Designing a nanobody against EngB

A methionine on a helix of the target lay at the heart of this site, met by three side chains of the starting nanobody. Beside it ran a short strand that offered backbone hydrogen bonds to the binder's CDR2 and CDR3 loops. The target was the probable GTP-binding protein EngB from the Parcubacteria group, possibly just one domain of it.

Target sequence: MQRNSKPKKKASRKLGLPPRTTKHFKPSTAAGVQVKFSRGINGTDSILLDPKPQIAFVGRSNVGKSSTINAILGAVVARTSSTPGKTQEINFFEVGGKGYFVDLPGYGYARMTDEAKDKIRKHIAWYITSGEAKPKMLVLILDARVGATEHDRELIGLARQEGHPLLIIANKIDKLSGNDRPKVMTKLVEEFPDADIIQFSASKKDNVTLVRKMLFGLLGIK

Starting nanobody: EVQLVESGGGLVQTGGSLRLSCTASGSLSNFAYMGWYRQVPGTQYELVAGILGRGVTIYEDSVKGRFTISRDNAKNTLYLQMNSLKPEDTGMYYCAGLTLSSVPLSWGQGTQVTVSS

Modelled complex:
């Protein structure tokens, strides 16, 4: 993997490269890992008794949550919604027979009615706070250019209150200049010292392989 | 820019132990993630163990129970304790980290681990 345009380095590197990785552990697709839709739920369901670990994904509409899930899995299983409110279920995707990626509905979509927005927020809060779901990691996706919204902060607070491990993915990092990236990331780390935060780009594949390996490891997948 | 320098490799017999160290030129708090990777020549790099800034750890299945990743923020050093070593653990071991300012991992130059039968 990795690129990297540098004549000033070494000549004598016996191994080369990481260039840069990004990388890139070799063919980093999830080819060979079976992913299938299991079911959508609207509340208490027998799937919550399944001992397989869950990794749950949450984020405001338009932050690239579906694209992030799909990039990590290397398969198109989560759909990017163009219709507000249509995806209100909590969707379980079984990964490699070992665990679930759980796609929570997007929140904060401006063209929804207030009633629909409230239903989605309550549904997400139920998953996080009910005690019936026990995710190994709650993954909050945000747009690095925007930072955390008030709804994002509310969800982070609920996750902290309930003791769920939290990873924040600062997506669309490719849309920031090299000078702006550290400023944005430092601000996020200062704002959320209790969370792990990774810069990411689903579209450019920045750190996709790193995050895939982390999350698959939590599910017990090679 | 951040430099990572590994040490602690060497020759060891099957069943033995080694501890690898990776010293960073700056604070470990600047890393969102650090990890140990290994490569047998002619093969691809593989993750051995990783640690997130808040201490969540990840291990490759073949090393679970034998290897332990840890960090000492006061010494700016990441460690890999390797116990019950096997010949298939032989390879060049690299420290890598993801800083707040970088998109690709920063890599050290590597330290050789050789496990004899």
């Amino acid at each position: 993997m990795q690129r990297n345009s540098k004549p000033k380095k070494k000549a004598s590197r016996k191994l080369g490269l990481p260039p840069r990785t990004t990388k890139h552990f070799k063919p980093s697709t999830a080819a060979g890992v079976q992913v299938k839709f299991s079911r959508g739920i609207n509340g208490t369901d027998s799937i919550l008794l399944d001992p397989k670990p869950q990794i749950a994904f949450v984020g405001r509409s338009n932050v690239g949550k579906s694209s992030t899930i799909n990039a990590i899995l290397g398969a198109v299983v989560a759909r990017t919604s163009s219709t507000p409110g249509k995806t209100q279920e909590i969707n379980f995707f079984e990964v490699g027979g070992k665990g679930y990626f759980v796609d929570l509905p997007g929140y904060g979509y401006a063209r929804m009615t207030d009633e629909a927005k409230d239903k989605i927020r309550k549904h997400i809060a139920w998953y996080i706070t009910s005690g019936e779901a026990k995710p190994k990691m709650l993954v909050l996706i945000l747009d690095a250019r925007v930072g955390a919204t008030e709804h994002d902060r509310e969800l982070i607070g609920l996750a902290r209150q309930e003791g769920h491990p939290l990873l924040i993915i600062a997506n669309k990092i490719d849309k920031l200049s090299g000078n702006d990236r550290p400023k944005v990331m430092t601000k996020l780390v200062e704002e959320f010292p209790d969370a792990d935060i990774i810069q990411f780009s689903a579209s450019k594949k920045d750190n996709v392989t790193l995050v895939r390996k982390m999350l698959f490891g939590l599910l017990g997948i090679k | 820019e951040v430099q990572l320098v590994e040490s602690g490799g060497g020759l060891v017999q099957t069943g033995g132990s080694l501890r690898l160290s990776c010293t960073a030129s700056g604070s470990l708090s600047n890393f969102a993630y650090m990890g140990w990777y290994r490569q047998v020549p002619g093969t691809q790099y593989e993750l051995v163990a990783g640690i997130l800034g808040r201490g969540v750890t990840i291990y490759e299945d073949s090393v679970k129970g034998r290897f332990t990743i840890s960090r000492d923020n006061a010494k700016n050093t990441l460690y890999l304790q390797m116990n019950s070593l096997k010949p298939e653990d032989t390879g060049m071991y690299y420290c890598a980290g993801l800083t707040l300012s970088s998109v690709p991992l920063s890599w050290g130059q590597g330290t050789q681990v050789t496990v004899s039968s």

Every structure and outcome here came from a prediction model, and none from an assay. Residues are numbered sequentially along each chain, without an antibody scheme. Mutations were always in the binder, and each design was compared with the baseline, the best design up to that point.

1. Let us begin in CDR3, with V103Y and L105R. Val103 rested against the target's Asp206 and made a backbone hydrogen bond to Asn207, while Leu105 only grazed Thr22 and Leu210. The pair was expected to reduce affinity sharply, and the model could not place the binder with confidence. Added bulk or charge may have disturbed the loop, but neither mutation could be blamed alone.

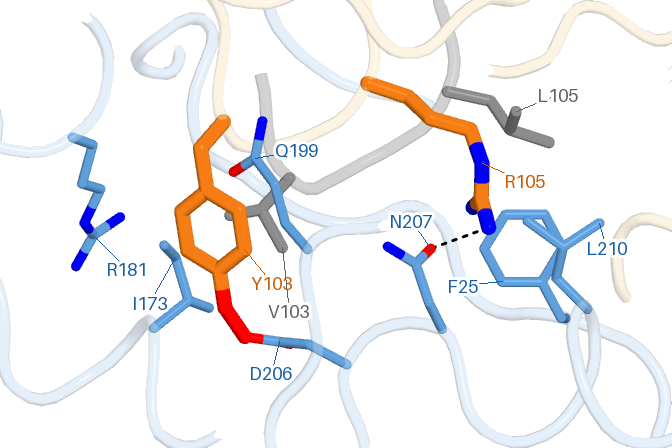
V103Y and L105R near the target's Asp206, Asn207 and Leu210, with old side chains gray, new ones orange and target residues blue. In every panel, a dashed line is a polar contact in that particular model; only those that persist from model to model count as bonds in the text.

2. S102L changed a serine whose backbone hydrogen-bonded to the target's Gln199. By the model, this design was far less likely to bind, and no reliable pose emerged. Leucine has the same backbone groups, so its larger side chain perhaps crowded the turn that presented them.

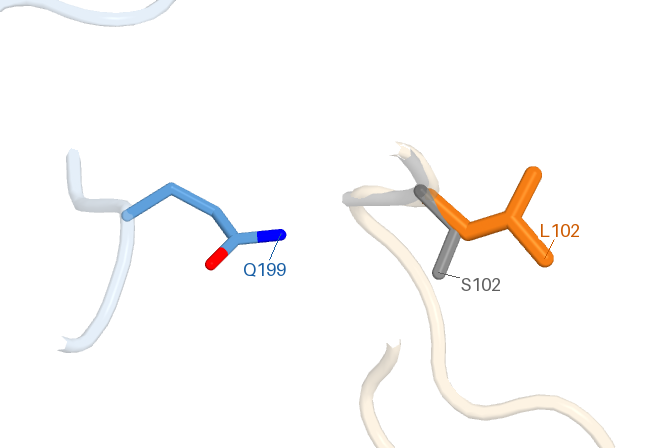
S102L beside the target's Gln199.

3. In CDR2, I58V removed one carbon from a side chain that lay against the target's Met214. The predicted effect was strongly positive, and this became the baseline. The pose shifted, and Val58 touched Gly217 as well as Met214. A glycine leaves a flat patch on a helix, and the shorter side chain probably let the binder settle closer to it.

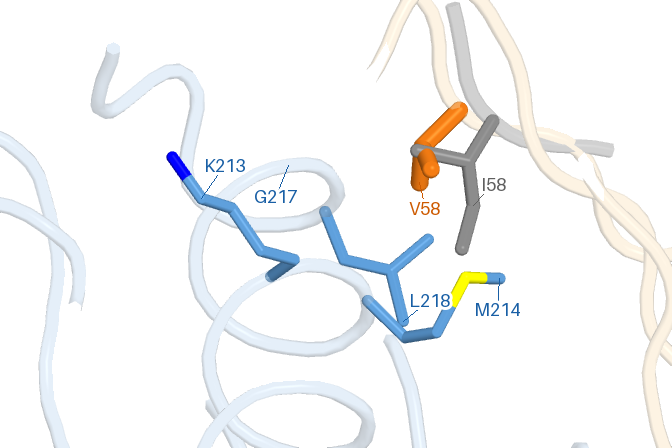
I58V against the target's Lys213, Met214, Gly217 and Leu218.

4. R54F replaced an arginine that lay along the target's Asp194, Ala195 and Asp196, forming a salt bridge with Asp194 and a hydrogen bond to the backbone of Pro193. The mutation was expected to hurt badly. In a shifted pose, Phe54 kept the packing and a backbone hydrogen bond to Asp196, but lost those two polar links. This acidic loop apparently needed more from its partner than bulk.

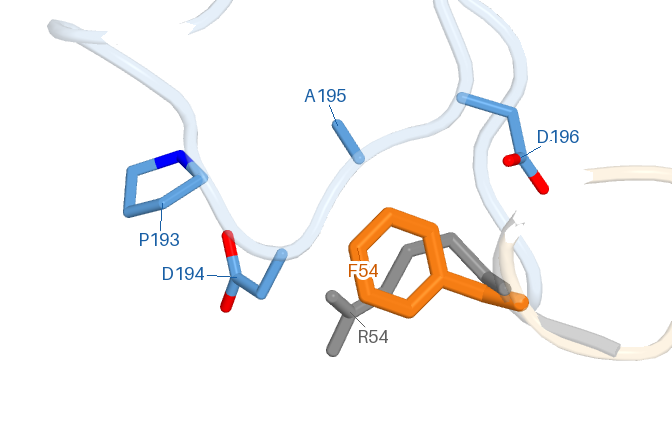
R54F alongside the target's Pro193, Asp194, Ala195 and Asp196.

5. Next came V56N with V58I. Val56 touched the target's Met137, and Val58 covered Met214 and Gly217. Predicted affinity fell a long way. Asn56 found a hydrogen bond to Asp196, but the pose moved and Ile58 lost Gly217. The binder's Gly53 also gave up its backbone bond to Asp196, and its Gln44 left the target's Lys26. Restoring isoleucine could account for much of the loss, so the asparagine's share was unclear.

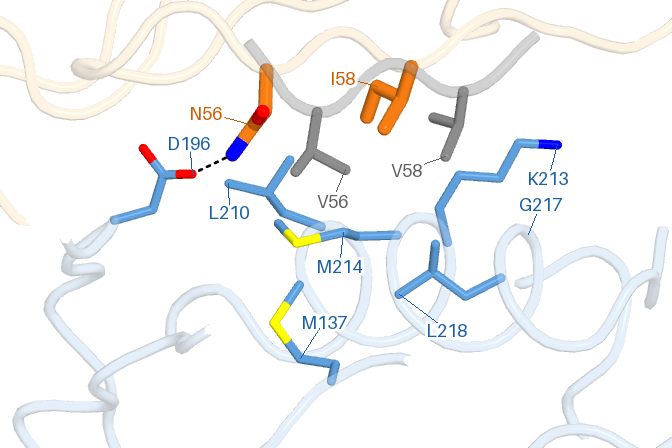
V56N and V58I near the target's Met137, Asp196, Met214 and Gly217.

6. G53A added a methyl group where the binder's backbone hydrogen-bonded to the target's Asp196. This was expected to enhance affinity, and it joined I58V in the baseline. Ala53 made the same bond, so the contacts did not explain the gain. Alanine is less flexible than glycine and may have steadied the loop.

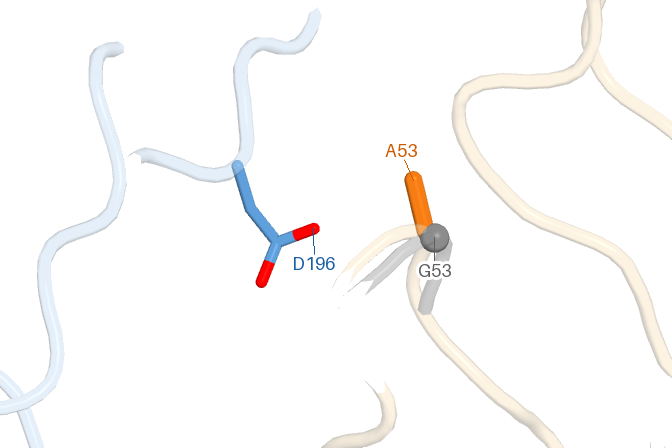
G53A next to the target's Asp196.

7. Now consider V58I with L100P. Val58 sat on the target's Met214 and Gly217, and Leu100, in CDR3, on Met185 and Val189. The model judged this design much less likely to bind. The nanobody docked differently, with Ile58 against Lys136, Met137, Pro165 and Leu218, and Pro100 just brushing Leu210. Proline restricts the backbone and could have reshaped CDR3, though isoleucine at 58 was already suspect.

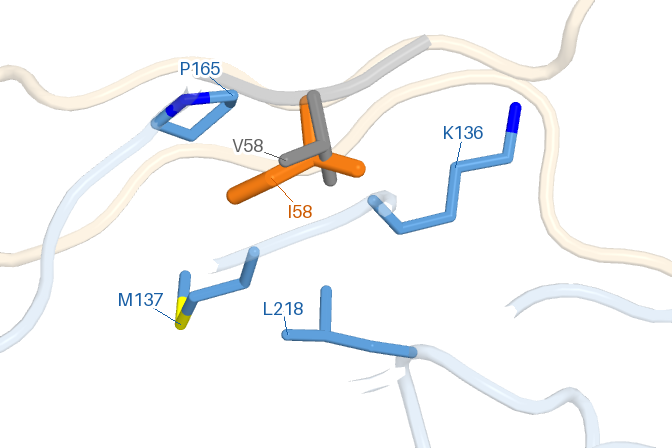
V58I with the target's Lys136, Met137, Pro165 and Leu218.

8. V56T and L100Y came together. Val56 contacted the target's Met137 and Leu218, and Leu100 still leaned on Met185 and Val189. The predicted effect was positive, and both mutations entered the baseline. The pose adjusted, Thr56 kept valine's partners, and Tyr100 reached Ile197 in addition to Met185 and Val189. The ring plausibly covered more of this hydrophobic patch, although this design alone could not divide the credit.

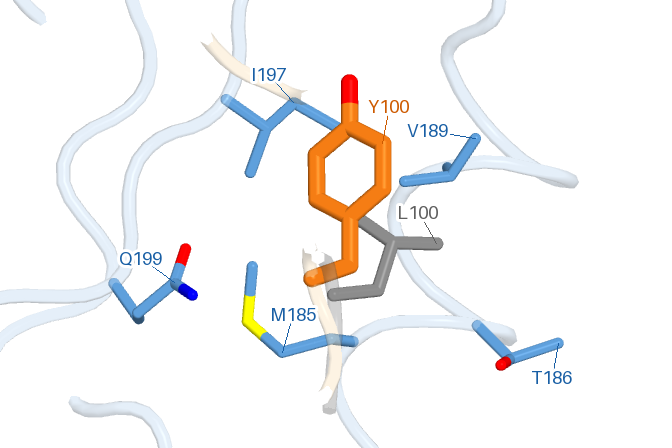
L100Y among the target's Met185, Thr186, Val189, Ile197 and Gln199.

9. Y33M and Y100L exchanged two aromatic rings for aliphatic chains. Tyr33, in CDR1, lay on the target's Leu210 and Met214, and Tyr100 on Met185, Val189 and Ile197. A large drop in affinity was expected. The binder took a different pose, with Met33 on Met214 and Leu218, and Leu100 making only glancing contact with Leu210. Leucine at 100 had suited the usual pose earlier, which pointed toward the loss of Tyr33 without proving it.

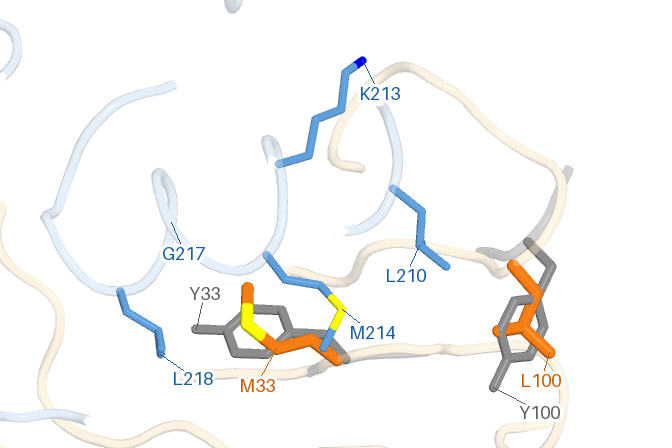
Y33M and Y100L near the target's Leu210, Met214 and Leu218.

10. P104W put a large ring at a CDR3 position that had no consistent contact with the target in the baseline. It was expected neither to help nor to hurt, and the baseline stood. The pose shifted, but Trp104 only skimmed Asp206, probably burying too little surface to matter.

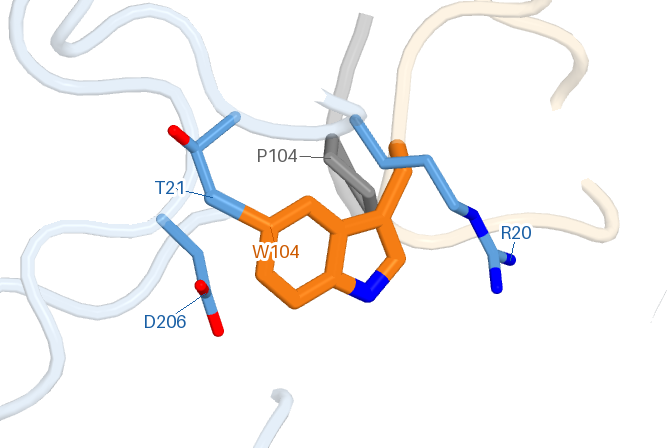
P104W near the target's Arg20, Thr21 and Asp206.

11. T56V restored the original valine where Thr56 touched the target's Met137 and Leu218. By the model, binding was about as likely as before, so threonine stayed. Val56 met the same partners despite a shift in pose, as one might expect from two side chains of similar shape. This suggested that L100Y had supplied the gain in design 8.

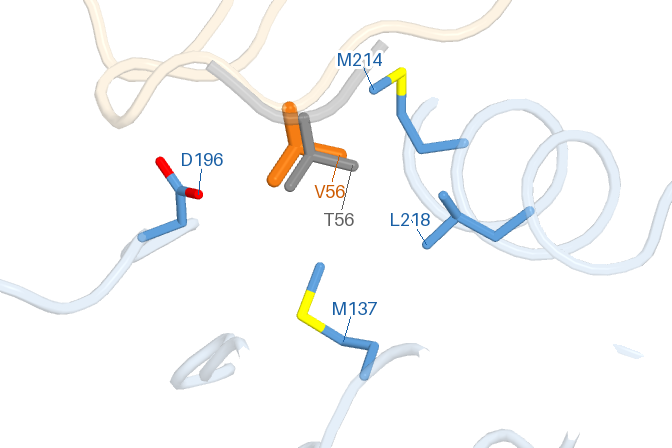
T56V near the target's Met137, Asp196, Met214 and Leu218.

12. Y33K changed the tyrosine covering the target's Leu210 and Met214. The predicted effect was strongly negative, with no trustworthy pose. Burying a charge against these nonpolar residues would be costly. Taken with the methionine in design 9, the result suggested that the broad, rigid ring mattered too.

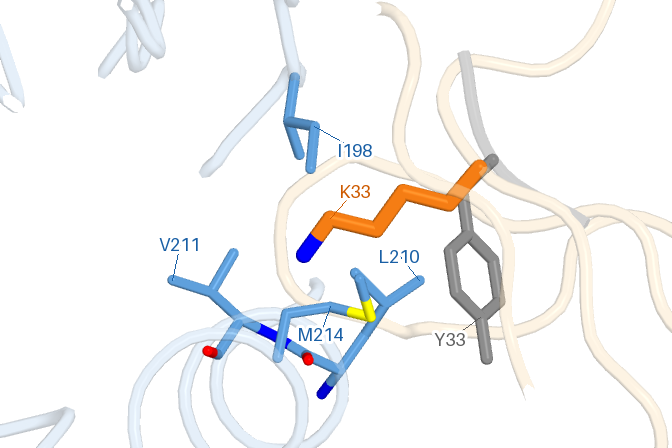
Y33K facing the target's Ile198, Leu210, Val211 and Met214.

13. L52N altered a CDR2 leucine that contacted the target's Asp196 and Met214. Affinity was expected to fall steeply, and the model settled on no convincing complex. Asparagine is close to leucine in size, so the likely trouble was a polar amide where the methionine needed nonpolar cover.

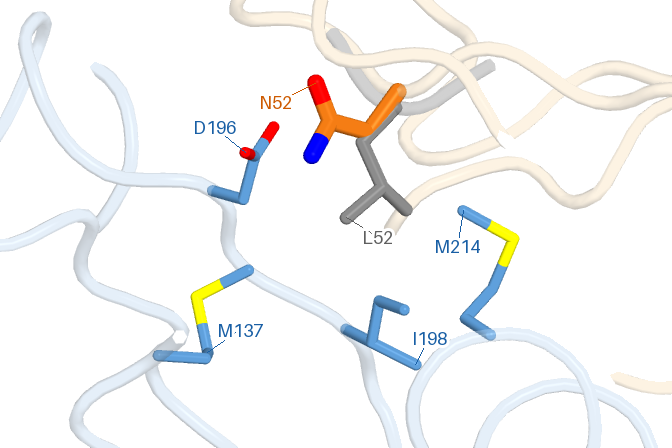
L52N near the target's Met137, Asp196, Ile198 and Met214.

14. L52Q was paired with Y100K. Leu52 bridged the target's Asp196 and Met214, while Tyr100 covered Met185, Val189 and Ile197. Together they were expected to hurt greatly, and the binder's placement was uncertain. Each put a polar group on a largely hydrophobic surface, a plausible cause, though their effects could not be separated.

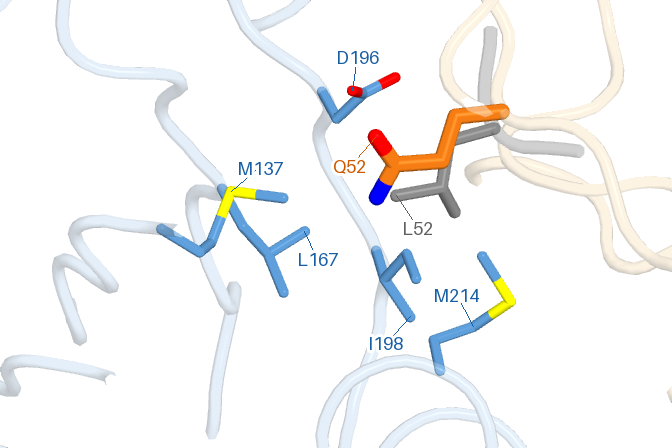
L52Q near the target's Met137, Asp196, Ile198 and Met214.

15. L98N changed a CDR3 leucine nestled against the target's Gln199, Asn207 and Leu210. The model rated this design far less likely to bind. Asn98 hydrogen-bonded to Asn207, and the shifted pose brought new contacts, including a backbone bond from the binder's Tyr100 to Gln199. But the binder's Val103 lost Arg181 and its backbone bond to Asn207, and Val58 lost Leu218. The new polar bonds apparently could not repay the lost packing and the rearrangement.

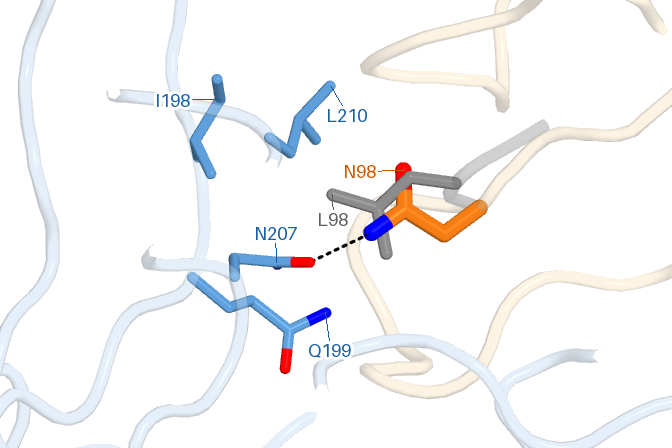
L98N among the target's Ile198, Gln199, Asn207 and Leu210.

The best design overall was therefore design 8, carrying G53A, V56T, I58V and L100Y. Its interface was predicted with confidence, and by the model it was far more likely to bind than the starting nanobody.

Final sequence: EVQLVESGGGLVQTGGSLRLSCTASGSLSNFAYMGWYRQVPGTQYELVAGILARGTTVYEDSVKGRFTISRDNAKNTLYLQMNSLKPEDTGMYYCAGLTYSSVPLSWGQGTQVTVSS

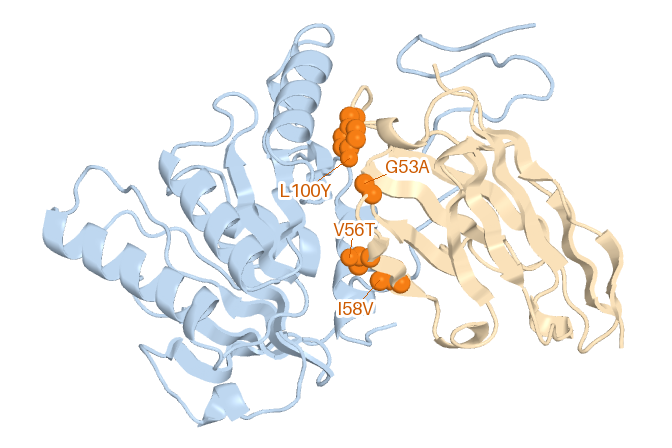
The final complex, with the target pale blue, the binder pale orange and the side chains that differ from the start as orange spheres.

So what did this target want? The predictions favored nonpolar cover for its helix around Leu210 and Met214, supplied by the binder's Tyr33, Leu52 and Leu98, with a compact valine at 58 beside the target's Gly217. They favored tyrosine at binder position 100 for the patch formed by Met185, Val189 and Ile197, and arginine at 54 for the acidic loop, although the salt bridge to Asp194 was not seen in the final model.

Backbone hydrogen bonds tied binder positions 53 and 54 to the target's Asp196, 99 and 102 to Gln199, and 103 to Asn207. Here the model preferred small side chains: alanine at 53 and serine at 102. Position 56 accepted valine or threonine, and 104 accepted proline or tryptophan.

The predictions argued against amides at 52 or 98, lysine at 33, isoleucine at 58, leucine at 102 and phenylalanine at 54. In this model, a new hydrogen bond was a poor trade when it came at the cost of nonpolar packing.